# Nanobody substitutions against a DUF2703 domain-containing protein

Target, from a Deltaproteobacteria bacterium: MRKILVEYLRLEKEGNTCSRCASSEDVVKRVVREFSEENPGVEIELKEIPLDEKRIGESNTLRINGKDIKEILKTGEEIKTLCVSGCDMIGGTMYCNSFVYKGKVVDSLPEEMLREALRLVIDKA

Starting nanobody: QVQLQESGGGLVQAGGSLRLSCAASGTIFSSNHFGWYRQAPGKERELVAGIETDGSTGYADSVKSRFTISRDNAKNTVYLQMNSLKPEDTAVYYCAAQDLEYYGTLYWGQGTQVTVSS

Co-folded model of the target and the binder:
Amino acid sequence: MRKILVEYLRLEKEGNTCSRCASSEDVVKRVVREFSEENPGVEIELKEIPLDEKRIGESNTLRINGKDIKEILKTGEEIKTLCVSGCDMIGGTMYCNSFVYKGKVVDSLPEEMLREALRLVIDKA
Amino acid sequence: QVQLQESGGGLVQAGGSLRLSCAASGTIFSSNHFGWYRQAPGKERELVAGIETDGSTGYADSVKSRFTISRDNAKNTVYLQMNSLKPEDTAVYYCAAQDLEYYGTLYWGQGTQVTVSS
């Protein structure tokens, strides 16, 4: 049985998060479930980690076995983009983590990006 | 090159309204987040309103319910409707664009002055 830890970090206030984080978290939950079903020799533990506003710079972060998805896929450096739904939650200027996938900046985690990263982690074992 | 041109600033009495415009060129309009920022003398530049590529909008607490950000894709223009203006809204207002097709690069306009008299 191959064990993989997936951690998704996002801002949480009163049970809510920003729109990009809500979208990313939905993708993470679905892909983790589907990937486990498609790969019976793999067990994925998903930790959804709520952050307070002091750690907002880490919001929308995806790690697999402690390694950021950007490192796994070698997609480059951290990019932050305007995050207005976070501004509504905490009352200030906010830039949130985004992803780079296939040469484009996208605010929410693409399903195919997570699947590719999980496959690479499995294949390197 | 990305160019942002603000207009619509001026002098207005407290309680009045103004609409700022930001015309964007040299970029794919739909691939940008846009924000309106302001800077009063002796203060830091602050975000007052933003609109993401997916249409999500957000506002600073100080302007919520009084200001409305919108975009017109046919005119490649972002607007800031400012109602119930107060003297503390006096500032230079800047349009900013963050181009997701160009690694999230942030571009700034030259600014337009808004002065609210009591």

Numbering is sequential along each chain, rather than by an antibody scheme. The site spans target strand residues K80–C83, Y95, V100 and K104–V106, loop residues including I79, V84 and D107, and helical S19, R20 and D88.

At the start, binder H33 in CDR1 lies against target L82 and hydrogen-bonds to D107. In CDR2, E52 forms a salt bridge with target R20. In CDR3, Q98 hydrogen-bonds to the target backbone at K80 and L82.

All structures and binding outcomes here are computed, and none has been measured. Each round alters the reference, meaning the best design so far.

## Round 1

True or false: S31R+E101D weakens binding.

Prediction: False; binding barely shifts, and the reference stays. In CDR1, R31 reaches the backbone of target V105 with a hydrogen bond that serine did not make. In CDR3, the shorter D101 loses glutamate's marginal contact with target K104.

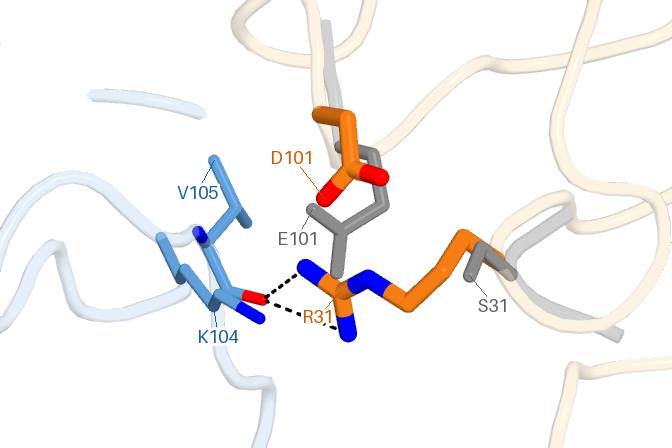
S31R+E101D near target K104 and V105, with old side chains gray, new ones orange and target residues blue. In every panel, a dashed line is a polar contact in that particular model; the text follows the consensus of the predictions, so the two can differ.

## Round 2

Would Y103M+L106F be preferred over the reference?

Prediction: Yes, it binds better and becomes the reference. In CDR3, Y103 rested on target I79, whereas flexible M103 also reaches V100 and V105. F106 settles against target Y95, which leucine only grazed. Fuller hydrophobic packing plausibly outweighs the lost salt bridge between framework K64 and target D88.

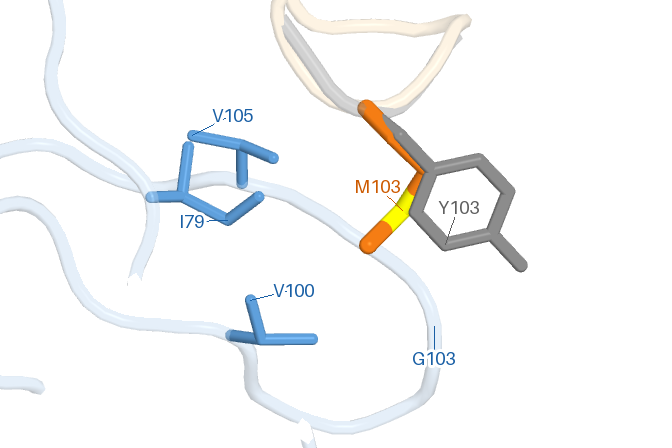
Y103M with target I79, V100, G103 and V105.

## Round 3

If S31R+E101D were the only difference from this new reference, would binding remain the same?

Prediction: No, it would increase, and the pair is kept. R31 again bonds to the target V105 backbone, but D101 now forms a salt bridge with target K104. Binder L100 gains backbone pairing with target V105, and binder D54 and S56 hydrogen-bond to target S19, while framework L47 leaves target L82. The pair's value apparently depends on the surrounding CDR3.

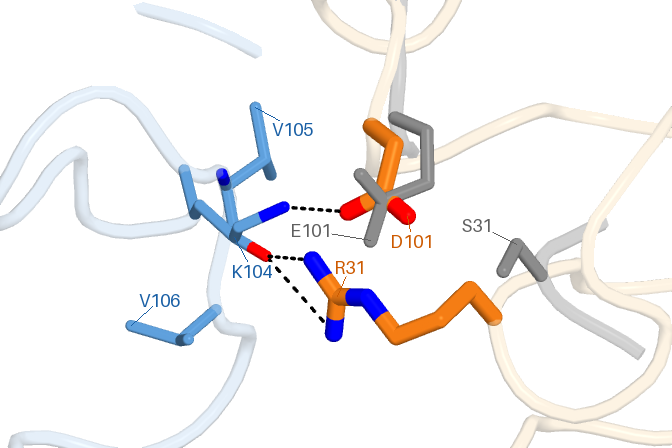
S31R+E101D with target K104, V105 and V106.

## Round 4

True or false: G50D+E52D makes a weaker binder.

Prediction: True, much weaker, and the pair is dropped. In the reference CDR2, G50 sits near target L82 and V84, while E52 engages R20 and the V84 backbone. The variant has no reliable modelled placement, so explanations are tentative: D50 may force charge against hydrophobic residues, and D52 may be too short.

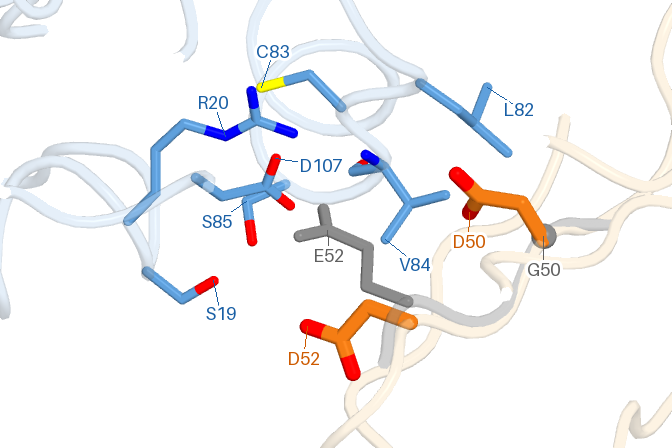
G50D+E52D laid onto the reference pose, near target R20, L82, V84 and D107.

## Round 5

Would Y102R+F106E be favored over the reference?

Prediction: Yes, it binds better and takes over as the reference. E106 keeps the packing against target Y95 and adds a hydrogen bond, which phenylalanine's side chain cannot make. Neither residue at CDR3 position 102 touches the target steadily. The new bond may help, but the substitutions are not separated.

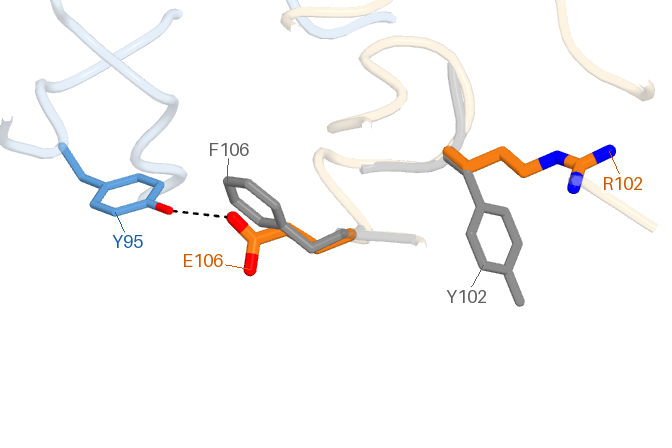
Y102R+F106E with target Y95.

## Round 6

With H33L+M103S as the only difference, would binding stay the same?

Prediction: No, it would fall sharply, so the reference stands. L33 retains histidine's packing on target T81 and L82 but cannot hydrogen-bond to D107. Small, polar S103 only skims the target I79, V100 and V105 patch that methionine covered. Either loss could matter.

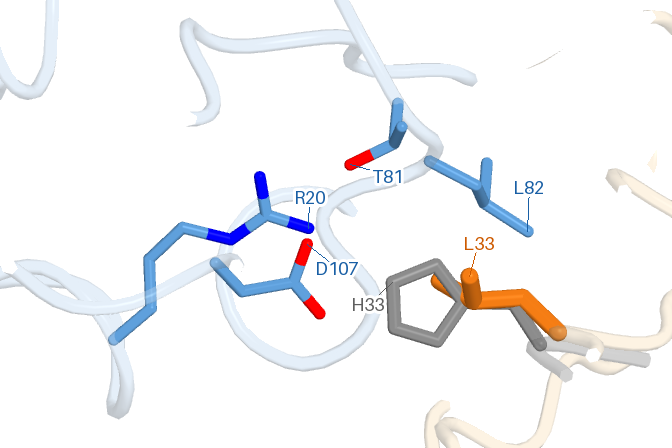
H33L with target R20, T81, L82 and D107.

## Round 7

True or false: G58A+L100Y weakens binding.

Prediction: True, greatly, and the pair is discarded. In CDR2, A58 presses on target V84 and D88, which glycine barely met. Y100 keeps leucine's contacts with target T81 and V105 and adds hydrogen bonds to T81 and D107. However, binder H33 loses its bond to target D107, and the bonds to target S19 vanish. The added bulk may disturb neighboring contacts.

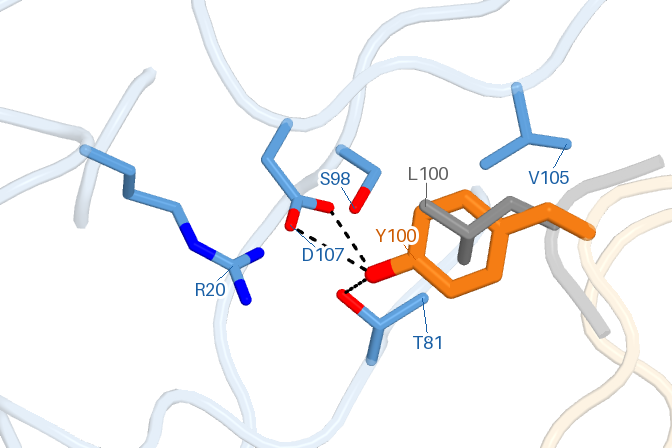
L100Y with target R20, T81, V105 and D107.

## Round 8

Would G35N+T57A be preferred for engaging the target?

Prediction: No, the reference binds far better and stays. In CDR1, N35 pushes against target L82, where glycine left room. In CDR2, A57 loses threonine's faint contact with target D88. Binder E52 also loses its salt bridge to target R20, and the bonds to target S19 disappear, suggesting that CDR2 is unsettled.

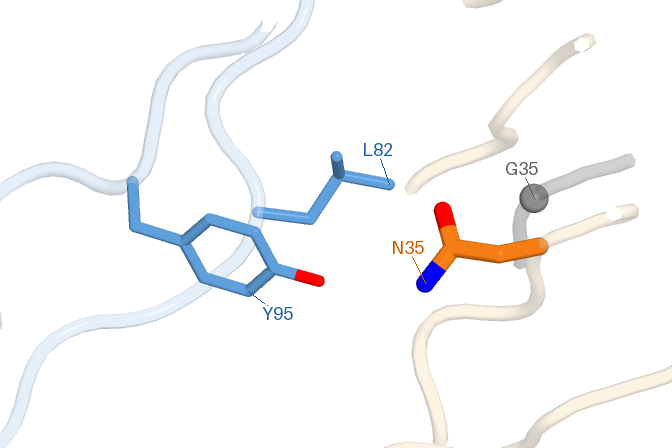
G35N with target L82 and Y95.

## Round 9

If only S56Y+E106F changed, would binding remain the same?

Prediction: Yes, roughly, and the reference is retained. Y56 trades serine's hydrogen bond to target S19 for packing on S19, V84 and S85, and binder D54 also lets go of S19. F106 still lies against target Y95, without the hydrogen bond. New packing may offset the polar losses.

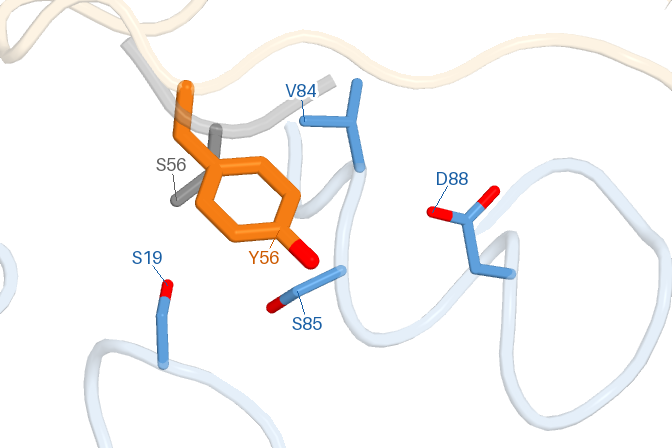
S56Y with target S19, V84, S85 and D88.

## Round 10

True or false: H33T+D54L makes a weaker binder.

Prediction: True, by a wide margin, so neither substitution is kept. Shorter T33 keeps contact with target L82 but loses T81 and D107. Nonpolar L54 gives up aspartate's bond to target S19 and finds no steady replacement.

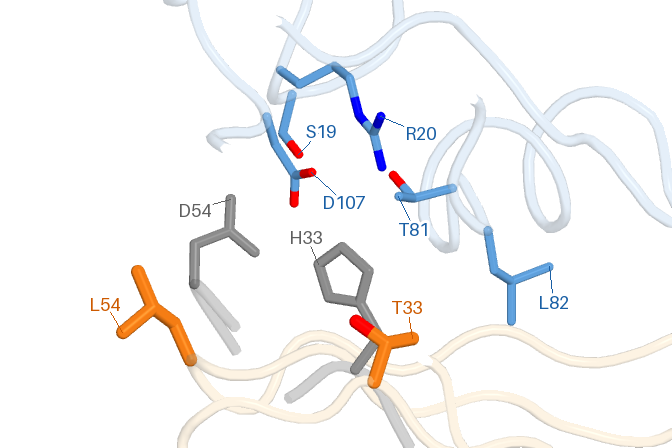
H33T+D54L with target S19, R20, T81, L82 and D107.

## Round 11

Would T57V+D101F be preferred over the reference?

Prediction: No, the reference binds much better and remains. V57, like threonine, just brushes target V84 and D88. F101 lies against target K104, which D101 only grazes in the current reference. Binder R31 loses its bond to target V105, and the bonds to target S19 go too. The ring may shift the loops.

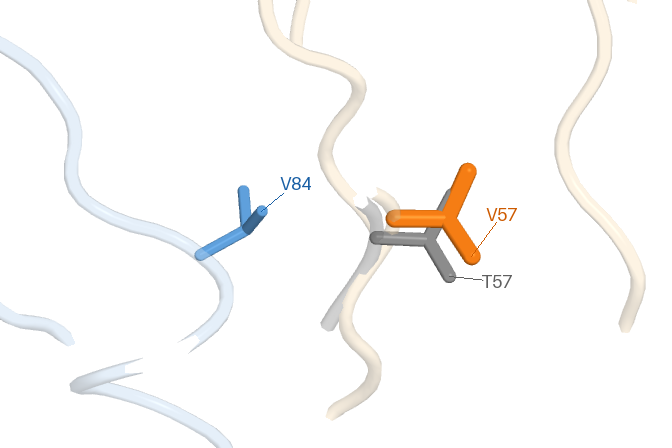
T57V with target V84.

## Round 12

With I28T+R31S as the only difference, would binding stay the same?

Prediction: Yes, about the same, leaving the reference in place. CDR1 position 28 makes no steady target contact with either side chain. S31 gives up the bond to the target V105 backbone, and binder D54 releases target S19, so these bonds appear dispensable here.

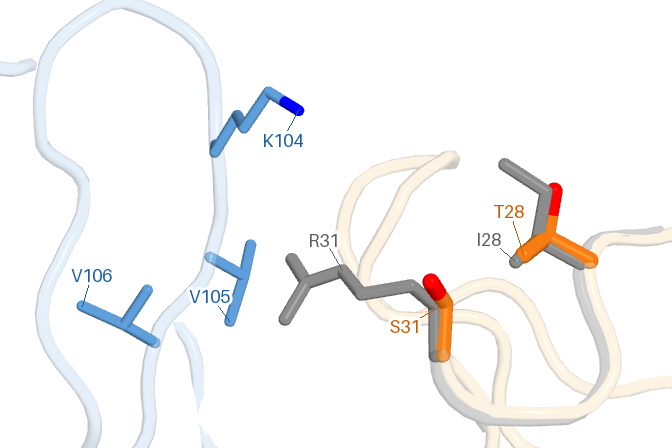
I28T+R31S with target K104, V105 and V106.

## Round 13

True or false: I51L+D101Y weakens binding.

Prediction: True, substantially, and the pair is set aside. In CDR2, L51 stays as marginal to target V84 as isoleucine was. Y101 leans on target K104, while binder R31, D54 and S56 lose their target hydrogen bonds. The echo of round 11 suggests that rings suit position 101 poorly, though neither is tested alone.

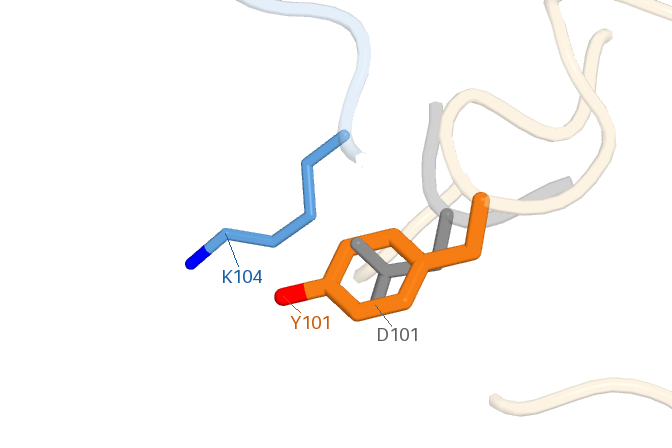
D101Y with target K104.

## Round 14

Would H33K+D54N be favored over the reference?

Prediction: No, the reference binds far better and is kept. K33 forms a salt bridge with target D107 and hydrogen-bonds to T81 and the L82 backbone, but brings positive charge near R20. Binder N54 and S56 lose hold of target S19. Repulsion may contribute; reaching D107 is apparently not enough.

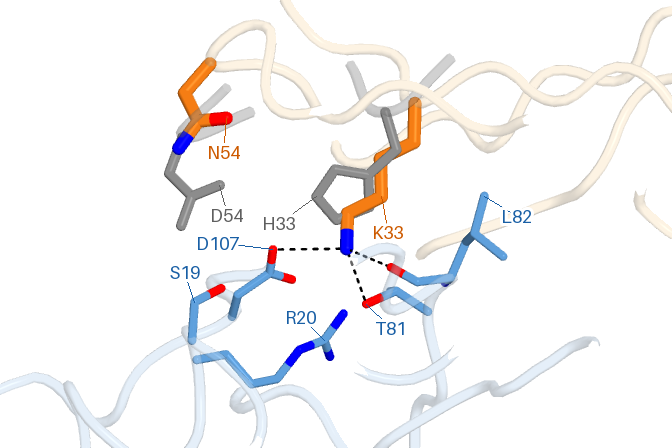
H33K+D54N with target S19, R20, T81, L82 and D107.

## Round 15

If only I51E+L100I changed, would binding remain the same?

Prediction: No, it would drop steeply, and the reference holds. I100 branches closer to the backbone than leucine, losing target T81 and barely reaching V105. Binder R31 and D54 lose their target bonds. E51 still only skirts target V84, but its charge could disturb a position that usually faces the nanobody core.

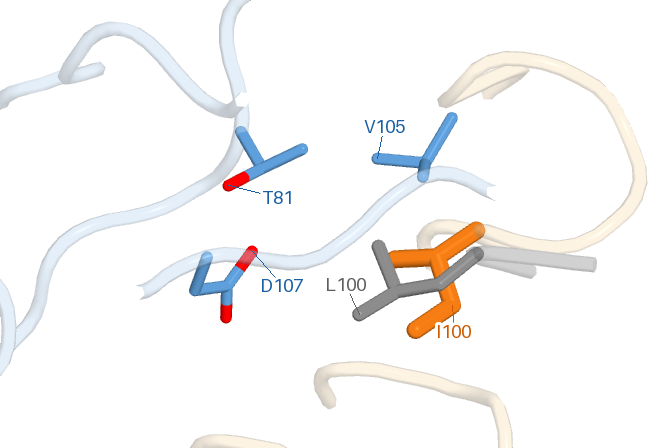
L100I with target T81, V105 and D107.

## The resulting design

The best design comes from round 5 and carries S31R+E101D+Y102R+Y103M+L106E. It is predicted to bind far better than the start, with a confidently modelled interface.

Final nanobody: QVQLQESGGGLVQAGGSLRLSCAASGTIFSRNHFGWYRQAPGKERELVAGIETDGSTGYADSVKSRFTISRDNAKNTVYLQMNSLKPEDTAVYYCAAQDLDRMGTEYWGQGTQVTVSS

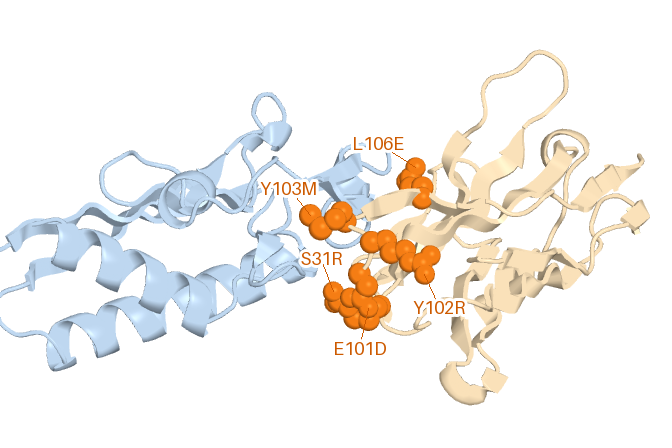
The final complex, with the target pale blue, the binder pale orange and side chains that differ from the start as orange spheres.

## What does this target want from a binder?

The predictions favor a CDR3 that fits closely along the target's strands: Q98 bonding to the K80 and L82 backbone, leucine at 100 against T81 and V105, and flexible, hydrophobic M103 across I79, V100 and V105. Binder position 106 favors a side chain that packs on target Y95, with glutamate adding a hydrogen bond.

They also favor keeping binder H33, which combines packing with a bond to target D107, and E52, which reaches target R20. Binder R31 and the polar contacts with target S19 seem more negotiable.

The predictions discourage replacing H33, enlarging the glycines at binder positions 35, 50 and 58, putting rings at 100 or 101, and altering 51 or 57. Every substitution comes paired with another, so these cautions about single positions remain inferences.